# A nanobody against an ArsR family transcriptional regulator

The surface this nanobody covers takes in helices, strands and connecting loops of its target, an ArsR family transcriptional regulator from the Rhizobium/Agrobacterium group. It mixes hydrophobic side chains with acidic ones and exposed backbone. All structures and binding effects described here are computed, and none has been measured.

Target sequence: MKSYTTHWSFDRLEASRVLGVLANPHRLLVLGLLIDEEWDVGRLAKKLKLSQSALSQHLRILRDAHLVSTRRDGQMVYYSSTSPEILHILELLNDDFMPVEERKAVAG

Starting nanobody: QVQLQESGGGLVQAGGSLRLSCAASGSTSGIEYMGWYRQAPGKQREFVAISSEKLDVYAGSVKGRFTISRDNAKNTVYLQMNSLEPEDTAVYYCNVGANGRKYWGQGTQVTVSA

In silico complex, binder last:
Amino acid sequence: MKSYTTHWSFDRLEASRVLGVLANPHRLLVLGLLIDEEWDVGRLAKKLKLSQSALSQHLRILRDAHLVSTRRDGQMVYYSSTSPEILHILELLNDDFMPVEERKAVAG
Amino acid sequence: QVQLQESGGGLVQAGGSLRLSCAASGSTSGIEYMGWYRQAPGKQREFVAISSEKLDVYAGSVKGRFTISRDNAKNTVYLQMNSLEPEDTAVYYCNVGANGRKYWGQGTQVTVSA
């Protein structure tokens, strides 16, 4: 790709990779839950109404992209995200895609 | 392990200001961000602000009124809260992300009277 002298000088390859991982409603919801607190896999699957195998595939994608971290406590596996960049994207999405009812409640 | 100590909460009239502090101690070399969440009675804990080396992020409801800052030499994060409203009433929790883990303080009460 040729170099451009534009205001938009961010790393397009890395941004595209991250945005591609985020381009799924389940993965957006998973990240929103994990950025706020730590979750075990069983509780997370129930929250999302997904089988554990379906959730595991989403978590693998997020893990391979380095957007979530794991820790083990005995037989339990816990997930969380401490990425400030992901939190920033989620807050931007709140600004641009908040449902009409939620915008009315915030304004009232 | 990271230990957190908040301070600075209290009672203030609407329109007033408070400044919260949170000092981190212990294994602080892996801190990725420091910040604040809050929990109002009967509500879920919600994001307020974080500060990292690259960026600061604010919840939409506090932008322009709250300012986060850090003193890295002291491993301390501050939240300057201006133009406080009764809706800001909550327990404010210090939150630190370090080495892929989240750490939480015990919380400090902020009460904003009409």

Numbering runs sequentially along each chain and follows no antibody scheme. Each variant is built on the running best and compared with it.

## CDR2 and the helix beginning near the target's Pro84

The opening variant changes isoleucine 50 to leucine and valine 57 to isoleucine, and the modelled interface deteriorates. Leu50 lies against the target's Pro84 and Leu87, as isoleucine does. Ile57 keeps valine's contact with target His88 but trades Glu91 for Pro84. Both changes preserve hydrophobic character, so shape may matter here, though their effects cannot be separated. The starting design remains the running best.

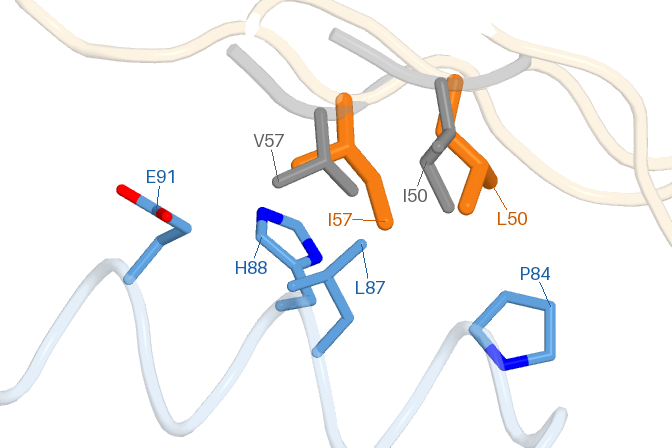
Isoleucine 50 to leucine and valine 57 to isoleucine, with old side chains in gray, new ones in orange, and target Pro84, Leu87, His88 and Glu91 in blue. Here and below, any dashes link polar atoms that lie close in one sampled model; the text counts only contacts that most of the models share.

Changing leucine 55 to serine together with valine 57 to phenylalanine is predicted to impair binding severely. The original residues cover target Pro84, His88 and Glu91, whereas the variant cannot be placed reliably on the target. Serine removes hydrophobic surface and phenylalanine adds bulk, and either could be responsible.

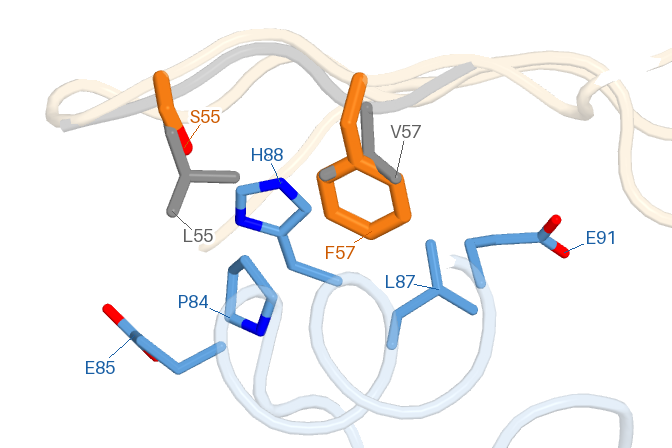
Leucine 55 to serine and valine 57 to phenylalanine, laid onto the earlier design's pose near target Pro84, His88 and Glu91.

Serine 52 to asparagine comes out far behind in the prediction. Ser52 rests against the target's Pro84, and with asparagine no dependable binding geometry emerges. The space beside the proline ring may be too tight for a larger side chain.

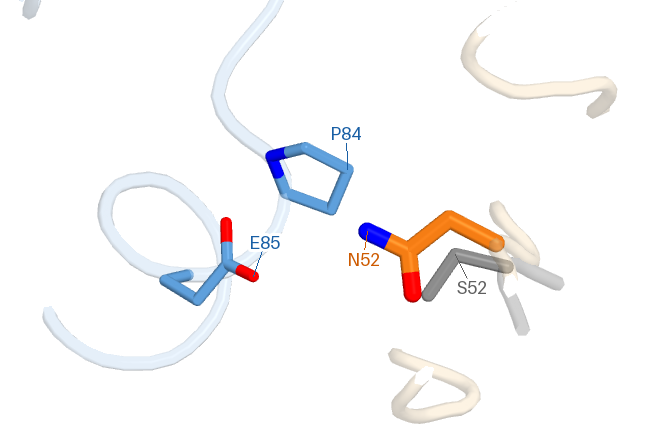
Serine 52 to asparagine beside target Pro84 and Glu85.

## CDR1 and CDR3 around the target's Thr82

With glycine 97 changed to alanine in CDR3, predicted binding is improved. Glycine only grazes the target's Thr82, while alanine sits against it, and the nanobody's Lys102 now reaches that threonine too. The added methyl group probably fills a small gap without requiring a polar partner. This variant becomes the running best.

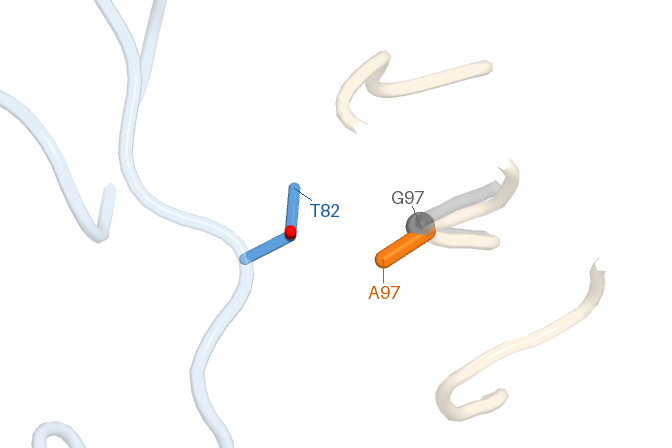
Glycine 97 to alanine beside target Thr82.

Tyrosine 33 to arginine, in CDR1, is computed to be strongly unfavorable. The tyrosine ring lies across target Thr82 and Pro84, but the arginine variant has no well-defined pose. In these surroundings, a flexible, charged side chain apparently fails to make up for the ring.

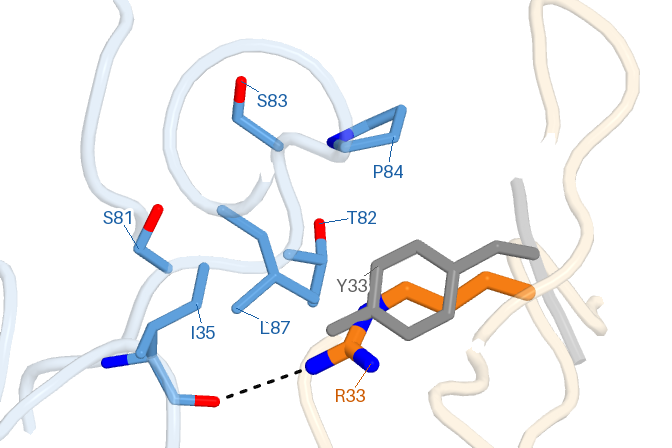
Tyrosine 33 to arginine near target Ile35, Ser81, Thr82 and Pro84.

When glutamate 32 changes to histidine, the modelled interface deteriorates. Glu32 forms a hydrogen bond with the target's Thr82, which histidine merely brushes. A carboxylate on a flexible arm seems better able to meet the threonine than an imidazole ring.

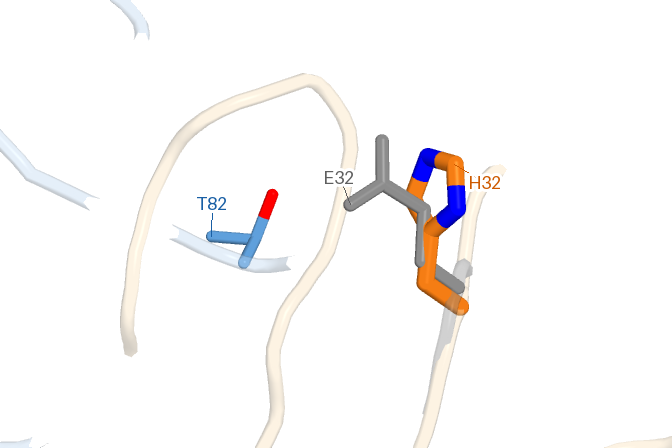
Glutamate 32 to histidine beside target Thr82.

Predicted binding is sharply reduced by changing lysine 102 to tryptophan in CDR3. Lys102 donates hydrogen bonds to the backbone of target Ile35 and Ser81 and lies against Ile35 and Thr82. Tryptophan leaves the placement of the nanobody uncertain, perhaps because its broad, rigid ring cannot fit where the slender lysine does.

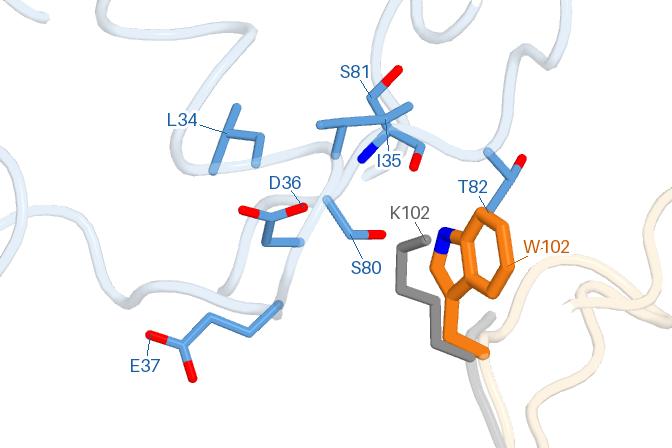
Lysine 102 to tryptophan, laid onto the earlier design's pose near target Ile35, Ser81 and Thr82.

A variant combining glutamate 32 to aspartate with arginine 101 to tyrosine comes out behind in the prediction. Asp32 retains the hydrogen bond to target Thr82. Tyr101 stays against target Arg71 and removes the close approach of like charges that Arg101 creates. That would ordinarily seem helpful, so the contacts do not explain the result.

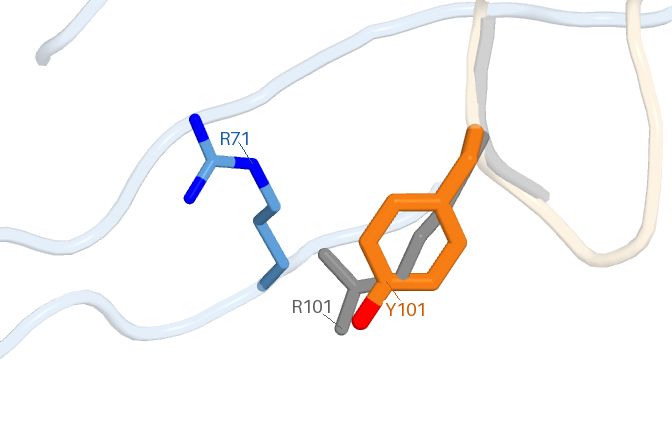
Arginine 101 to tyrosine beside target Arg71.

Alanine 97 to leucine is predicted to impair binding greatly. Alanine's contact with target Thr82 gives way to a complex that cannot be modelled with confidence. Taken with the glycine result, this suggests room for a methyl group but not for a branched chain.

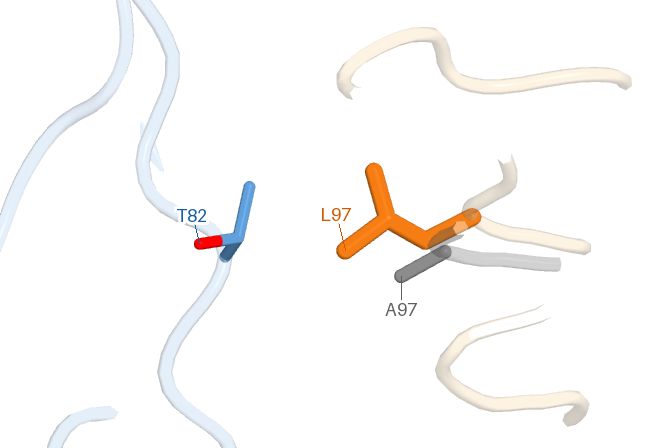
Alanine 97 to leucine beside target Thr82.

Changing glutamate 32 to glycine is computed to be unfavorable. The hydrogen bond to target Thr82 disappears with the side chain, leaving the position without a lasting partner, and the nanobody's Ile50 loses touch with target Leu87. As with histidine, losing that hydrogen bond is a plausible cause. The Ala97 design is still the running best.

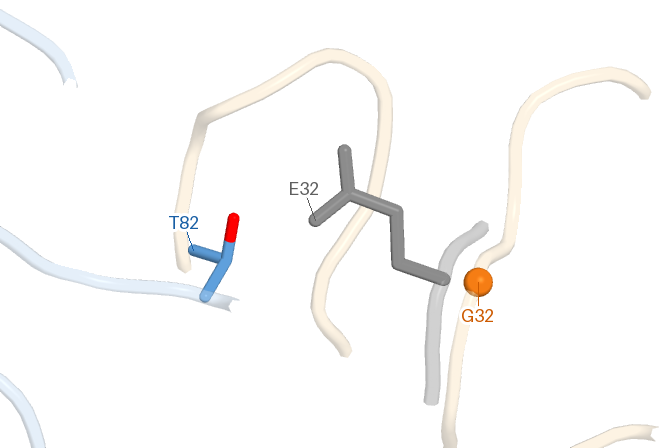
Glutamate 32 to glycine beside target Thr82.

## The helical patch and the neighboring loops and strands

The modelled interface deteriorates badly when isoleucine 50 changes to tyrosine and tyrosine 58 to valine, both in CDR2. Ile50 meets target Pro84 and Leu87, while Tyr58 only skims Glu91. The variant yields no trustworthy pose. Crowding by the new ring at position 50 is a reasonable suspicion, but neither change is tested alone.

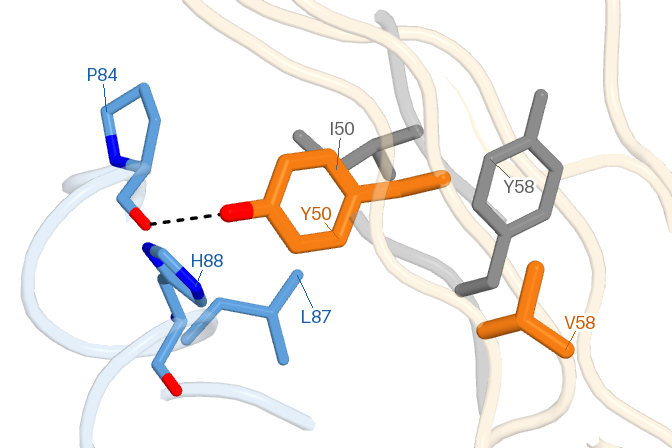
Isoleucine 50 to tyrosine and tyrosine 58 to valine near target Pro84, Leu87 and His88.

Pairing tyrosine 33 to threonine with glycine 100 to histidine leaves predicted binding much reduced. The short Thr33 hardly reaches target Thr82 and Pro84, which tyrosine covers. In CDR3, the backbone hydrogen bond from Gly100 to target Ser80 is replaced by histidine's contact and hydrogen bond with Ser69.

Elsewhere, the nanobody's Leu55 gains target Glu85, but Val57 loses Glu91, and Lys102 no longer rests against Ile35 or Thr82. The new contacts appear to be poor compensation for such widespread loosening.

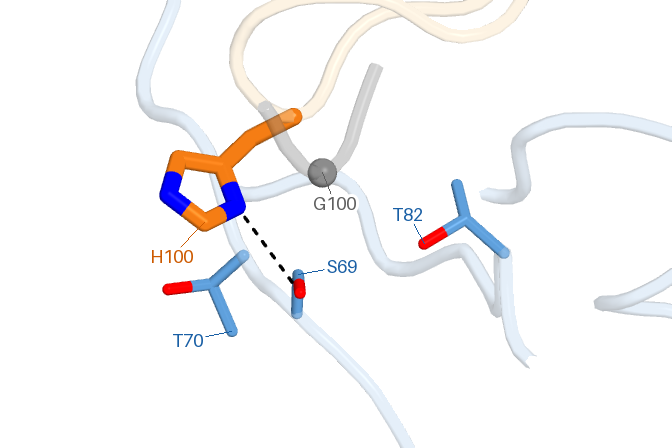
Glycine 100 to histidine near target Ser69, Thr70 and Thr82.

Lysine 102 to threonine comes out behind in the prediction. Threonine makes only a glancing contact with target Thr82 and loses lysine's hydrogen bonds to the Ile35 and Ser81 backbone. The nanobody's framework Arg45 gains a hydrogen bond to the backbone of target Asp36, but this apparently does not offset leaving the lysine's partners unmet.

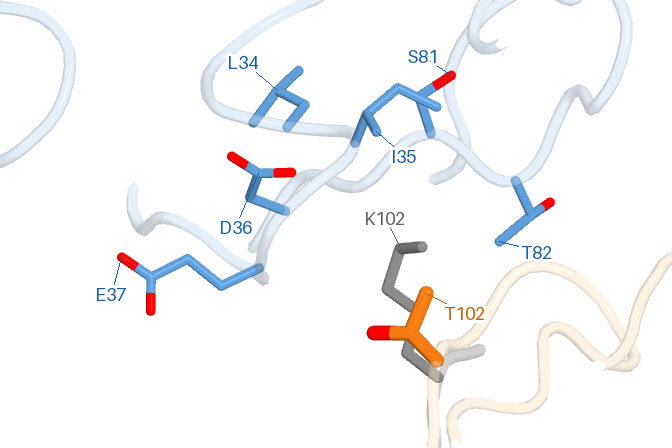
Lysine 102 to threonine near target Ile35, Ser81 and Thr82.

Changing leucine 55 to phenylalanine along with aspartate 56 to asparagine is predicted to improve binding. Leucine touches only target Pro84, whereas the phenylalanine ring extends over Pro84, Glu85 and His88. The backbone of the nanobody's Gly60 gains a hydrogen bond to target Glu91, although Lys102 slips away from Thr82.

Position 56 has no persistent target contact before or after. The ring's wider coverage is an attractive explanation, but removing a negative charge near an acidic helix could also help. Both changes pass into the running best.

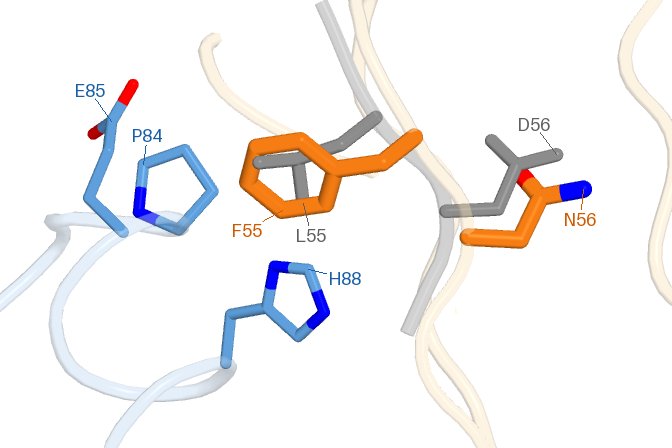
Leucine 55 to phenylalanine and aspartate 56 to asparagine near target Pro84, Glu85 and His88.

Predicted binding is reduced when alanine 59 changes to tyrosine at the end of CDR2. Alanine lightly brushes target Glu91, and tyrosine does the same to Glu91 and Asn94. The extra bulk brings no firm interaction, though these faint contacts do not reveal why it is a disadvantage.

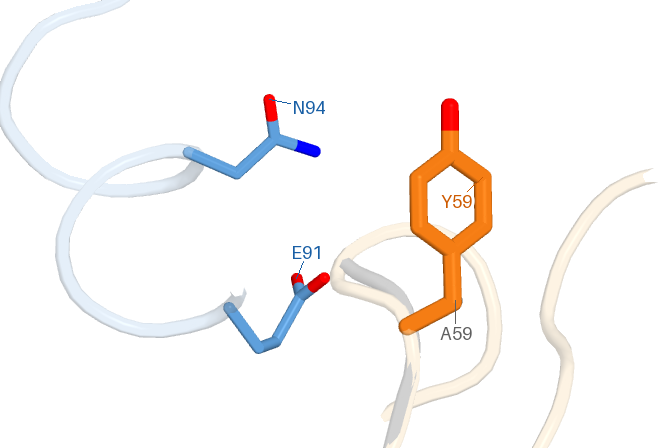
Alanine 59 to tyrosine near target Glu91 and Asn94.

Serine 52 to valine with phenylalanine 55 to asparagine is computed to be highly unfavorable. Both original residues contact target Pro84, with the ring also covering Glu85 and His88, and the variant finds no reliable placement. Enlarging position 52 and putting a small polar residue at 55 each echo an earlier loss, so either may contribute.

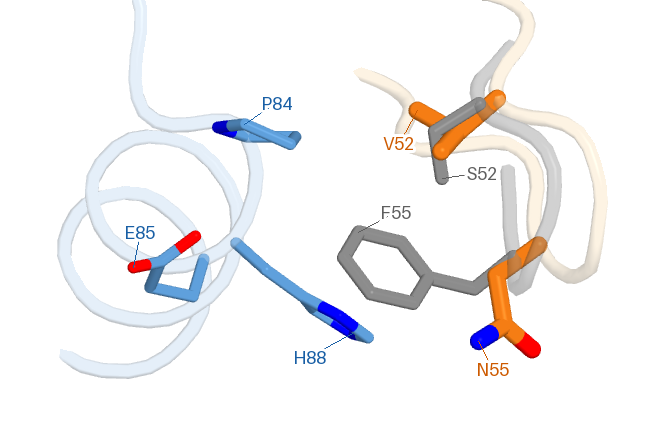
Serine 52 to valine and phenylalanine 55 to asparagine near target Pro84, Glu85 and His88.

## The backbone of the target's Ile35 and Ser81

With tyrosine 58 changed to valine and lysine 102 to arginine, the modelled interface deteriorates. Position 58 remains in marginal contact with target Glu91. Arg102 keeps the hydrogen bonds to the Ile35 and Ser81 backbone, adds Leu34, and leans on Asp36 instead of Ile35. The nanobody's Ile50 also gains contact with target Pro84. These gains do not explain the loss, which might arise from the role of Tyr58 within the nanobody itself.

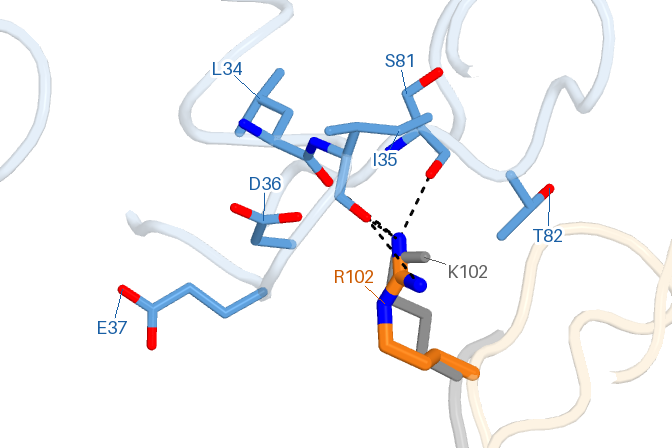
Lysine 102 to arginine near target Leu34, Ile35, Asp36 and Ser81.

The variant combining tyrosine 33 to arginine with lysine 102 to leucine comes out ahead in the prediction. Arg33 keeps tyrosine's contacts with target Thr82 and Pro84, extends to Ile35 and Leu87, and donates hydrogen bonds to the backbone of Ile35, Ser81 and Thr82. Leu102 gives up lysine's hydrogen bonds and settles against target Glu37 and Ser80.

Arginine thus takes over the backbone partners that lysine held. Its earlier poor result, with Lys102 still present, may reflect two positive side chains competing for one site. This remains an inference, since leucine is never tested alone and positions 55 and 56 have also changed in the meantime. Both changes are kept.

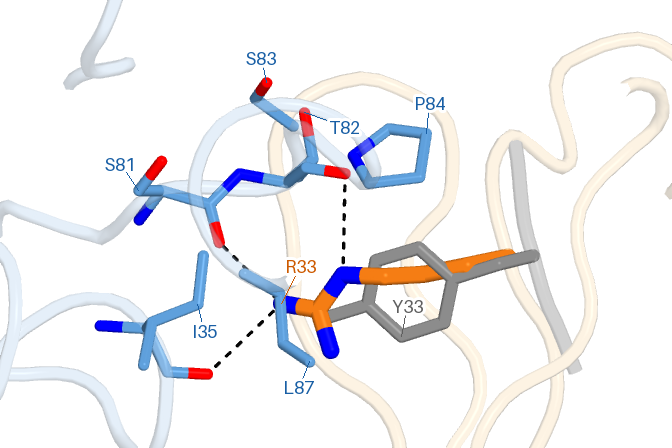
Tyrosine 33 to arginine near target Ile35, Ser81, Thr82, Pro84 and Leu87.

## The complete interface

This last variant is the best overall. It has a confidently modelled interface and comes out far ahead of the starting design in the prediction. It differs from the start at Arg33, Phe55, Asn56, Ala97 and Leu102.

Final nanobody: QVQLQESGGGLVQAGGSLRLSCAASGSTSGIERMGWYRQAPGKQREFVAISSEKFNVYAGSVKGRFTISRDNAKNTVYLQMNSLEPEDTAVYYCNVAANGRLYWGQGTQVTVSA

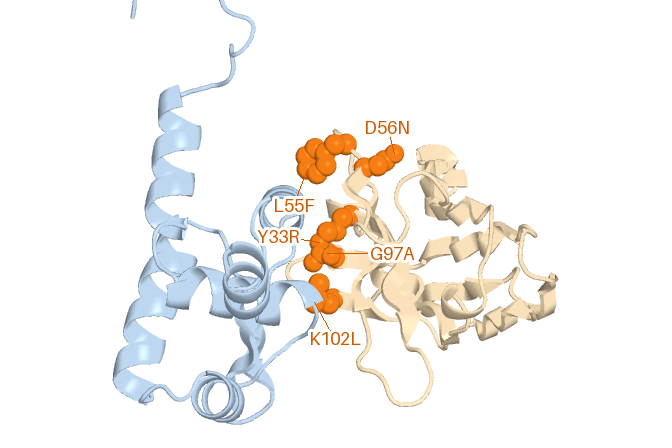
The whole final complex, with the target in pale blue, the nanobody in pale orange, and side chains that differ from the start as orange spheres.

At the target's Ile35 and Ser81 backbone, the predictions favor a single long, positive hydrogen-bond donor, best supplied here by Arg33 with leucine at 102. Around target Thr82 they favor the hydrogen bond from Glu32 and the small methyl group of Ala97. Along the target helix from Pro84 to Glu91, they favor a small Ser52 amid hydrophobic Ile50, Val57 and aromatic Phe55, the last introduced with Asn56.

The unvaried framework supplies further contacts: Tyr37 with target Ile35 and Asp36, Phe47 with Leu87 and Glu91, and salt bridges from Arg45 to Glu37 and Lys63 to Asp95. The backbones of the nanobody's Gly60 and Gly100 form hydrogen bonds with target Glu91 and Ser80, respectively.

The predictions disfavor larger residues at nanobody positions 52, 59 and 97, tryptophan at 102, and removing a donor from the Ile35 and Ser81 site without replacing it. Variants with rings at 50 or 57, or small polar residues at 55, also fare poorly, though always alongside another change. Where two side chains can reach the same target groups, the predictions favor choosing them as a pair.